Biochemist: The target is a DUF424 domain-containing protein from Methanosarcinales: MYIKIYESELSILLAVCDRELIGKTVQGCGLKLEISEDFYKGELVDIPQVQAVLMEVTTANITGERSIEAAISCGAIDTDSVMDIGGVPHAQMFRV

The starting antibody Fv, with its heavy chain (HC) and light chain (LC) each numbered sequentially, is: VH: QVQLQESGPGLVKPSETLSLTCTVSGFLDPGEEWHWVRQAPGKGLEWLGVINIHGWKIYNTPFTSRLTISVDTSKNQFSLKLSSVTAADTAVYYCARSLEGAFDHWGQGTLVTVSS VL: EIVLTQSPDFQSVTPKEKVTITCRASQSVRRKLHWYQQKPDQSPKLLIKHASTLQSGIPSRFSGSGSGTDFTLTINSLEAEDAATYYCQQAIRFPYTFGQGTKLEIK

Backbone model:
């Protein structure tokens, strides 16, 4: 999975994407998403690293079956927040 | 304080492109999301799409063939272009900030009338 | 797409009365439901987020409750300036959707 971290004084945003999805555009279920290399392609990491970073950030943008499973498994998101976009799952995480 | 202001032509001819800019006062945070929402006269609110400061975006499907949303961080601006407009696109157009999915800041809105 | 259905569509009310507006979601939105007030010729204004969290600067006569699919906005002791249209909005997932609105007028 690719991760990329965006940091400011106010927040930390994590972009998480399954490796094979980079550069694809998906559309379905009332939505269109461009899986931009510029936004998602950062460091290539494994599931434990994704889960560790999810616990440290204030928000996350999560795309792909493996990335979503990792986030559900560590409790970062719930299944009700997952949307399907042309067979690709996507979710937003907001840490309160 | 974050303030948003929409600007652009109030009158657009049918089949032409509606073009709007949202100017944001203050610093743009990567955790914030920016939306376009419209409201036809006397009608409810319709979500068009979302963008963040890194250019990540999602479009609502009724608009995917005609709608482009973009960001220019050097000017603190988000833009909307809607091509091939008809009278059905006459509405007040809002830009809004979301934090945790709630629209906590809205621009004043700008009425765009599609008429020959 | 998650459909939000408000009730009533319209209500004419007397000052000092208690007003209740409901919002029902076609699928669970958990607590990711927000309420807005829109006065004529104005932008929407966030009143309540996450079903029940009253926003800063909003009078305490406004309250919200509910979770899952059934939500309520309550105005306790209505005031004349509360004449407006009220919307619910879900944020559990995109596309974000709004209820059709509830218009309150003063008798």

Structural biologist: All the structures and binding outcomes here are computed predictions, not measurements.

Biochemist: What happens with HC Trp56→Thr / HC Glu100→Leu / LC Arg93→Asn / LC Tyr96→Phe?

Structural biologist: Predicted affinity decreases sharply. Originally, HC Trp56 in CDR-H2 lies against target Leu33, Phe39, Tyr40, Asn61 and His90, and hydrogen-bonds to Tyr40. HC Glu100 and, marginally, LC Tyr96 touch target Phe94, while LC Arg93 meets target Asp80 and Met83. The mutant cannot be placed reliably, so its contacts are unknown and no single mutation takes the blame.

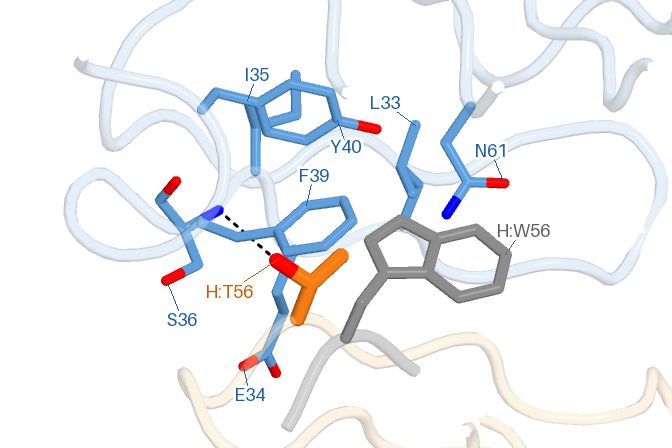
HC Trp56→Thr, with the old side chain gray, the new one orange, and target residues including Leu33, Phe39 and Tyr40 blue. Dashes in these pictures mark polar contacts in a single prediction; the text goes by what most predictions agree on, which may be fewer bonds.

Biochemist: And HC Trp56→Arg alone, on the starting design?

Structural biologist: It is predicted to weaken binding. Arginine still reaches target Leu33 and Phe39 and hydrogen-bonds to Asn61, but loses Tyr40 and His90. A flexible, charged chain probably fills this largely aromatic site less well than a flat ring.

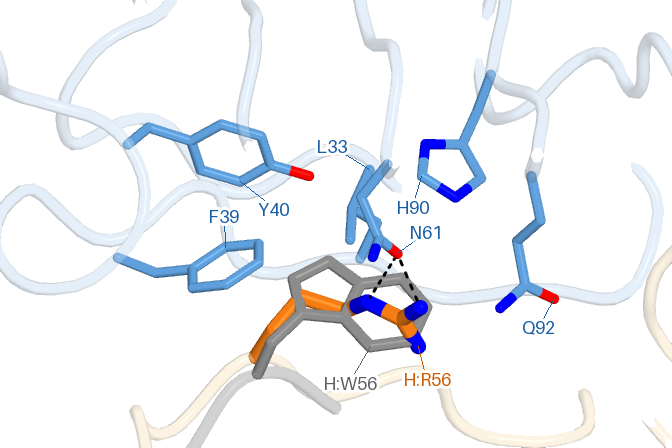
HC Trp56→Arg among target Leu33, Phe39, Tyr40, Asn61 and His90.

Biochemist: What about HC Gly101→Lys, in CDR-H3?

Structural biologist: Predicted affinity is essentially unchanged. Glycine only grazes target Phe94, whereas lysine rests against target Gln92 and Phe94 and hydrogen-bonds to Gln92. LC His50 also gains contact with that phenylalanine. The cost of ordering and partly desolvating a lysine may cancel these gains. The starting design remains the baseline.

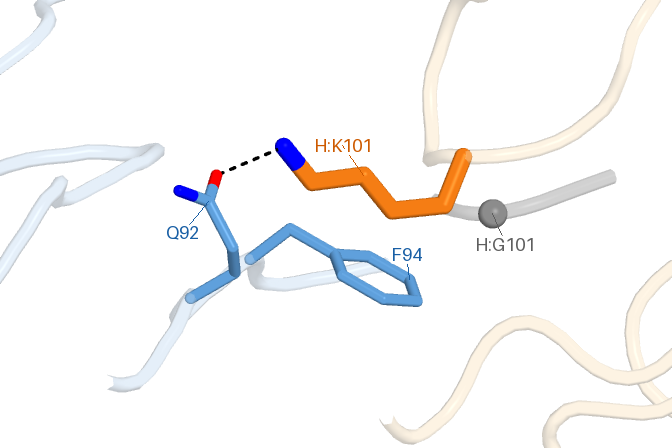
HC Gly101→Lys beside target Gln92 and Phe94.

Biochemist: How does HC Trp56→Val fare?

Structural biologist: This mutation is predicted to weaken binding greatly. Of the tryptophan's partners, only target Phe39 remains. Valine is hydrophobic but apparently too short to span the site. As in the arginine design, HC Glu33 and LC Tyr96 gain hydrogen bonds to target Gln92, without making up the loss.

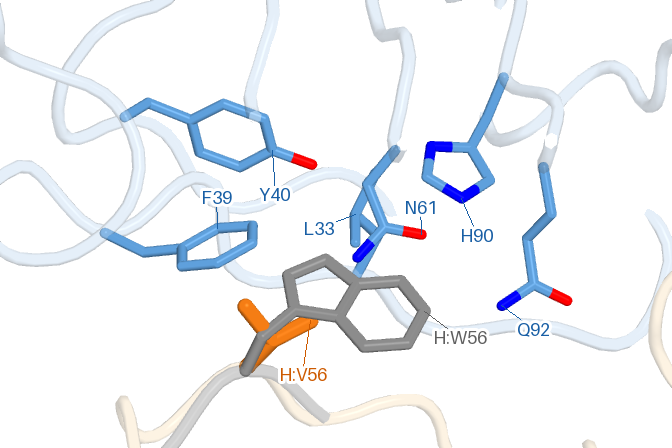
HC Trp56→Val with target Leu33, Phe39, Tyr40 and His90.

Biochemist: And HC Tyr59→Phe, further along CDR-H2?

Structural biologist: Predicted binding stays about the same, so tyrosine is retained. Both residues lie against target Lys32 and form a backbone-to-backbone hydrogen bond with it. Neither interaction appears to need the hydroxyl.

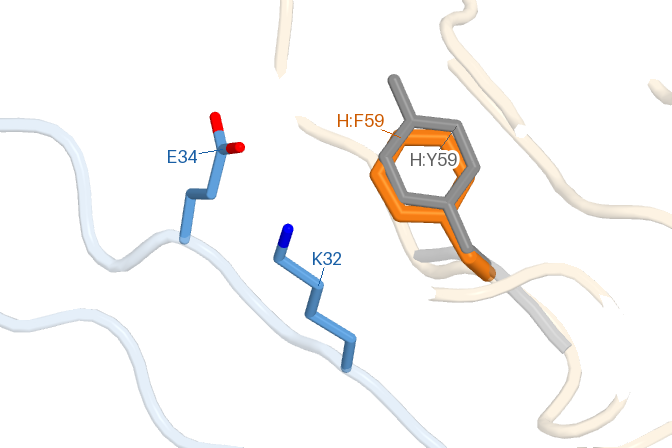
HC Tyr59→Phe near target Lys32 and Glu34.

Biochemist: What does LC Arg93→Gly do in CDR-L3?

Structural biologist: It leaves predicted affinity level and is not adopted. Arginine hydrogen-bonds to the backbone of target Asp80 and leans on Met83, while glycine merely brushes Met83. Either those contacts contribute little, or a new hydrogen bond between HC Glu33 and target Gln92 offsets their loss.

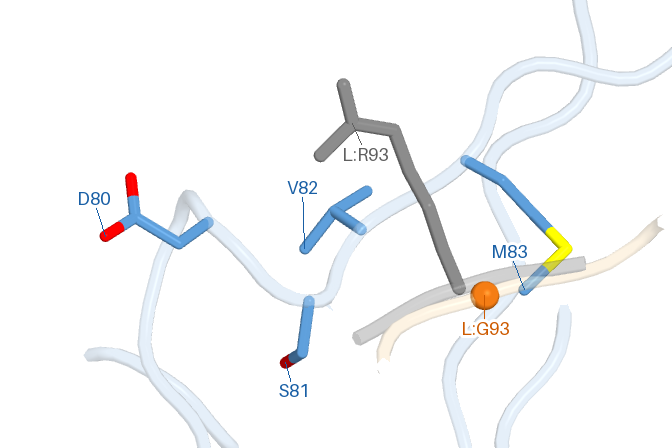
LC Arg93→Gly alongside target Asp80, Ser81, Val82 and Met83.

Biochemist: What about HC Pro30→Val, in CDR-H1?

Structural biologist: Predicted affinity increases, and this design becomes the baseline. Proline contacts only target Tyr6. Valine adds target Ser8, Ser11 and Leu13, plus a hydrogen bond from its backbone to Ser8. Neighbouring HC Asp29 also gains a hydrogen bond to the backbone of target Leu10. Removing the proline ring frees a backbone NH and may let the loop settle more closely against the target.

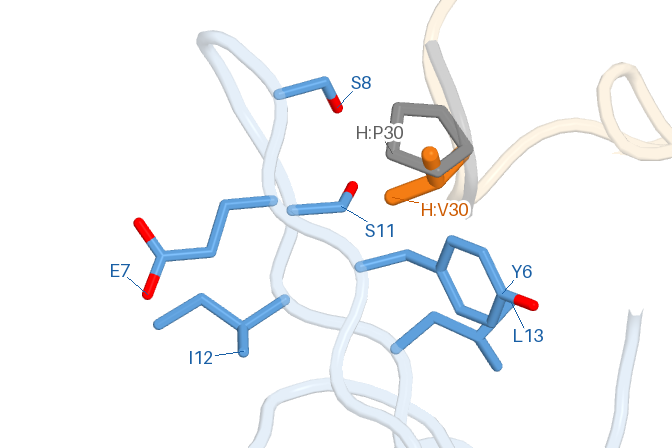
HC Pro30→Val with target Tyr6, Ser8, Ser11 and Leu13.

Biochemist: On that baseline, what comes of HC Leu28→Ser?

Structural biologist: No appreciable change in binding is predicted, and leucine stays. It has no persistent target contact, and serine only skims target Ser8. HC Val30 picks up target Ile12, while HC Asp29 loses its interactions with target Ser8 and Leu10 but keeps Ser11. The loop seems to tolerate some rearrangement.

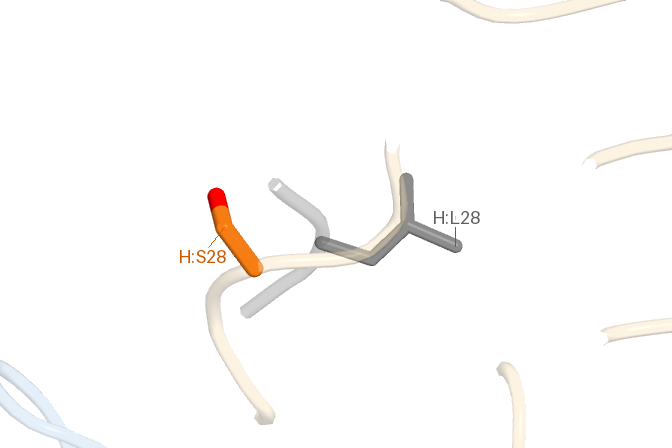
HC Leu28→Ser, with no target residue near enough to be shown.

Biochemist: And HC Trp56→Tyr?

Structural biologist: Predicted affinity holds roughly steady. Tyrosine keeps target Phe39, Asn61 and His90, gives up Leu33 and Tyr40, and adds Gln92 and a hydrogen bond to His90. Elsewhere, the hydrogen bonds from HC Asp29 to the target Leu10 backbone and from HC Val30 to target Ser8 disappear. Set beside arginine and valine, this suggests the site favors a large aromatic ring. The baseline keeps tryptophan.

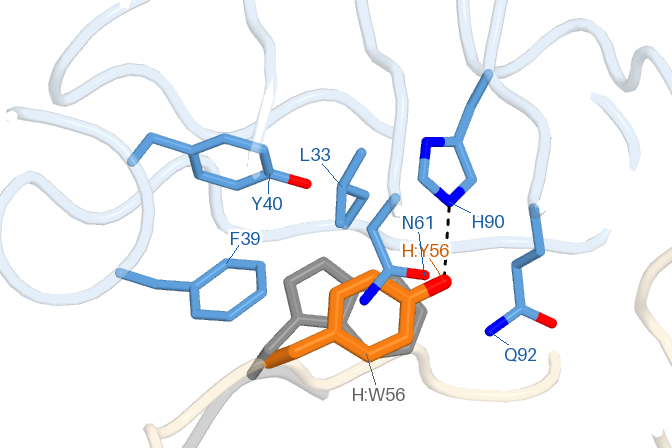
HC Trp56→Tyr among target Phe39, Asn61, His90 and Gln92.

Biochemist: What is the effect of HC Glu100→Ala, in CDR-H3?

Structural biologist: It is predicted to strengthen binding, and it joins HC Val30 in the baseline. Both side chains sit against target Phe94, so the contacts alone do not explain the gain. Plausibly, a small methyl group fits beside that ring without the cost of stripping water from a carboxylate.

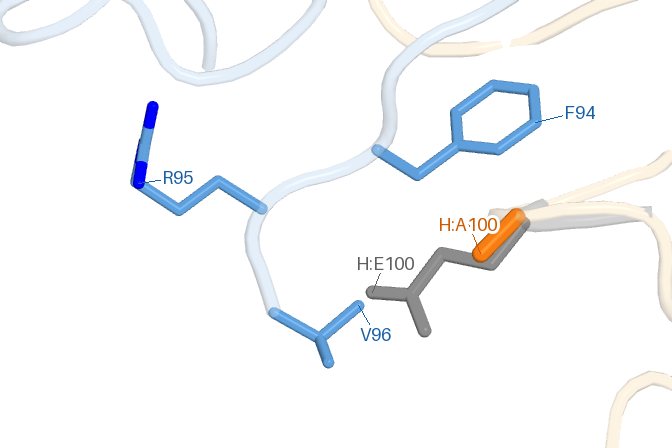
HC Glu100→Ala beside target Phe94, Arg95 and Val96.

Biochemist: How about HC Asp29→Ile?

Structural biologist: There is a large decrease in predicted affinity. Aspartate hydrogen-bonds to target Ser8, Ser11 and the Leu10 backbone, whereas isoleucine only rests on Leu10. HC Val30 also loses target Ser11, and more distant hydrogen bonds vanish, from HC Tyr59 to target Lys32 and from HC Thr61 to target Leu31. The carboxylate probably anchors this target loop and helps position the whole antibody.

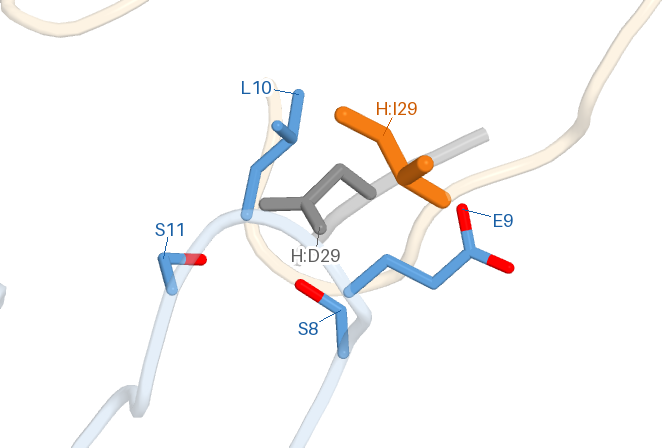
HC Asp29→Ile facing target Ser8, Glu9, Leu10 and Ser11.

Biochemist: What about HC Asp29→Val / HC Val30→Trp / HC Ala100→Val / LC Arg30→Tyr?

Structural biologist: Together they are predicted to weaken binding severely. HC Val29 lacks the aspartate's hydrogen bonds. HC Trp30 lies on target Leu10 and Ser11, abandoning Tyr6, Glu7, Ser8 and Leu13, while HC Val100 still meets target Phe94. LC Tyr30 replaces salt bridges to target Asp78 and Asp80 with a hydrogen bond to Asp80, and LC Ile92 loses target Asp80 and Ser81. Removing HC Asp29 is a reasonable suspect, but this design cannot separate the effects.

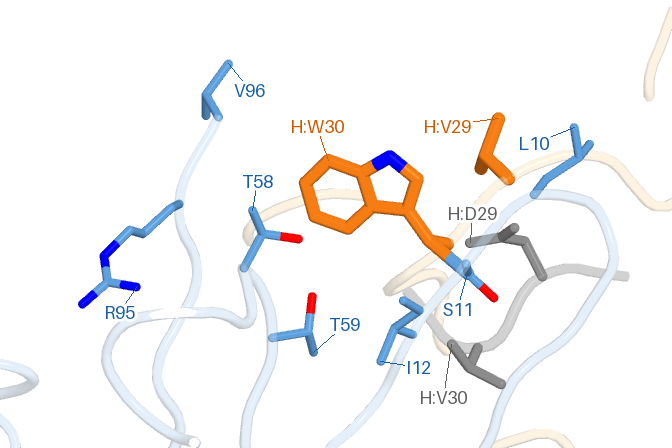
HC Asp29→Val / HC Val30→Trp near target Leu10, Ser11 and Ile12, with the old binder overlaid on the new pose.

Biochemist: And HC Ala100→Ile by itself?

Structural biologist: Predicted affinity decreases. Isoleucine contacts target Phe94 as alanine does, but HC Asp29 loses its packing against target Leu10, HC Val30 its hydrogen bond to target Ser8, and LC Arg30 its packing against target Asp80. The added bulk may nudge the partners out of register. Since alanine outperforms both glutamate and isoleucine, small size seems more useful here than extra hydrophobic surface.

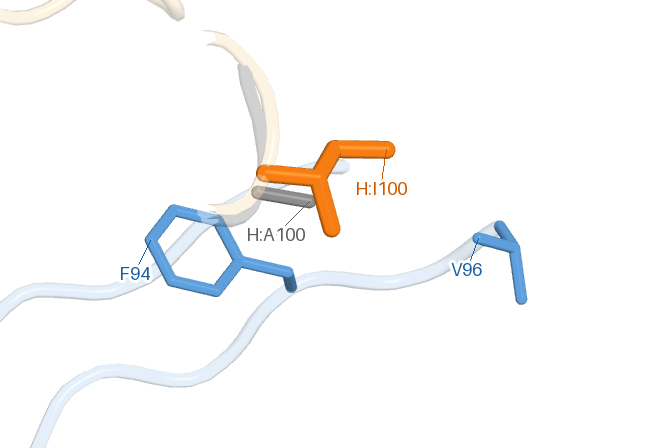
HC Ala100→Ile next to target Phe94 and Val96.

Biochemist: What does HC Asn52→Leu do in CDR-H2?

Structural biologist: It is predicted to weaken binding, so asparagine stays. Asparagine scarcely reaches target Leu13 and Phe39, while leucine makes fuller contact with Phe39. HC Glu33 gains target Phe94, but HC Ile58 loses target Leu33, and the CDR-H1 hydrogen bonds lost with HC Trp56→Tyr go again. Those were dispensable there, so the cause is uncertain, though leucine may crowd its neighbours.

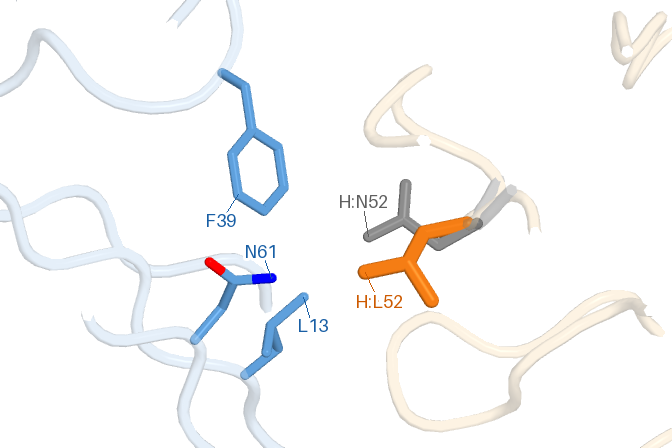
HC Asn52→Leu with target Leu13, Phe39 and Asn61.

Biochemist: How does HC Tyr59→Ile compare with the baseline?

Structural biologist: The two have similar predicted affinity, and the baseline stands. Isoleucine gives up packing against target Lys32 but preserves the backbone hydrogen bond. Together with the phenylalanine result, that suggests this position works mainly through its main chain.

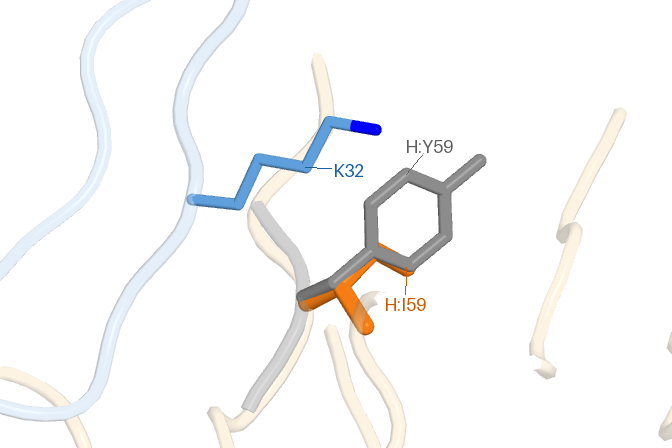
HC Tyr59→Ile beside target Lys32.

Biochemist: And LC Arg30→Ser, in CDR-L1?

Structural biologist: Predicted binding hardly moves, and arginine is kept. It forms salt bridges with target Asp78 and Asp80, whereas serine makes no lasting contact. Surface salt bridges often yield little net energy because water solvates the separated charges well, which may be the case here.

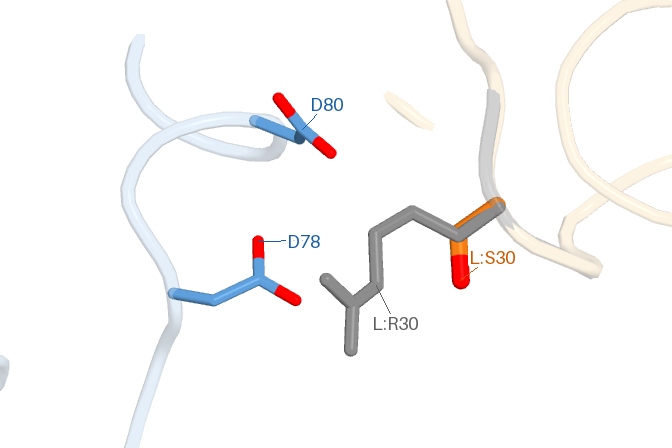
LC Arg30→Ser opposite target Asp78 and Asp80.

Biochemist: What happens with HC Glu33→Gln / HC His54→Lys / HC Ile58→Met / LC Arg93→Lys?

Structural biologist: The combination is predicted to strengthen binding and becomes the baseline. Where glutamate only grazes target Gln92 and Phe94, HC Gln33 hydrogen-bonds to the former and lies against the latter. HC Met58 keeps target Leu31 and Leu33 and extends to Met83, Ile85 and His90. HC Lys54 retains the histidine's partners, target Tyr6 and Phe39. LC Lys93 keeps target Met83 but drops the bond to the Asp80 backbone, and HC Asp29 now touches target Ser8 without hydrogen-bonding to it. Methionine's longer reach and glutamine's neutral amide are plausible contributors, but neither is tested alone.

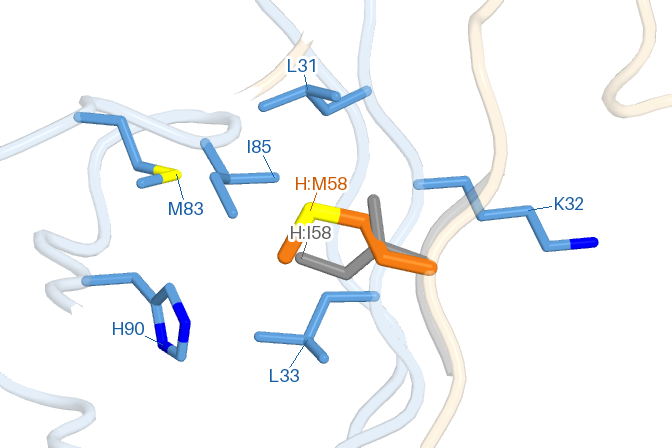
HC Ile58→Met among target Leu31, Leu33, Met83, Ile85 and His90.

Biochemist: Which design comes out best overall?

Structural biologist: That one, with a large increase in predicted affinity over the start. It carries HC Pro30→Val / HC Glu33→Gln / HC His54→Lys / HC Ile58→Met / HC Glu100→Ala / LC Arg93→Lys, and its interface is modelled with confidence. Its sequence is: VH: QVQLQESGPGLVKPSETLSLTCTVSGFLDVGEQWHWVRQAPGKGLEWLGVINIKGWKMYNTPFTSRLTISVDTSKNQFSLKLSSVTAADTAVYYCARSLAGAFDHWGQGTLVTVSS VL: EIVLTQSPDFQSVTPKEKVTITCRASQSVRRKLHWYQQKPDQSPKLLIKHASTLQSGIPSRFSGSGSGTDFTLTINSLEAEDAATYYCQQAIKFPYTFGQGTKLEIK

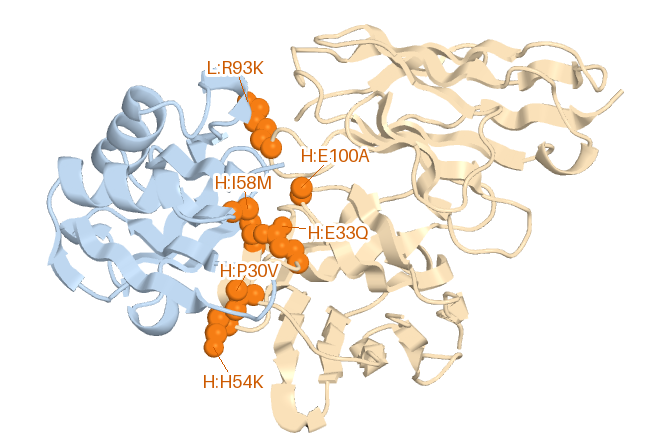
The whole final complex, with the target pale blue, the binder pale orange, and side chains that differ from the start as orange spheres.

Biochemist: So what does this target want from a binder?

Structural biologist: The predictions favor a large aromatic at HC position 56, tryptophan or tyrosine, against target Phe39, Asn61 and His90. In CDR-H1 they favor HC Asp29, hydrogen-bonding to the target loop around Ser11, next to a compact hydrophobic HC Val30 that reaches target Tyr6 and Leu13. Beside target Phe94, they prefer the small HC Ala100. A flexible hydrophobic HC Met58 and a neutral polar HC Gln33 are favored as part of a set with HC Lys54 and LC Lys93.

Around these, HC Tyr59 and HC Thr61 hydrogen-bond to the target backbone from Gly30 to Lys32, and LC Phe94 and LC Pro95 cover target Leu31, although of these only HC Tyr59 is varied. Its side chain appears forgiving, as do those at LC positions 30 and 93. The predictions argue against valine or arginine at HC 56, a hydrophobic replacement for HC Asp29, bulk at HC 100 and leucine at HC 52. Added contacts alone, as with lysine at HC 101, need not increase predicted affinity.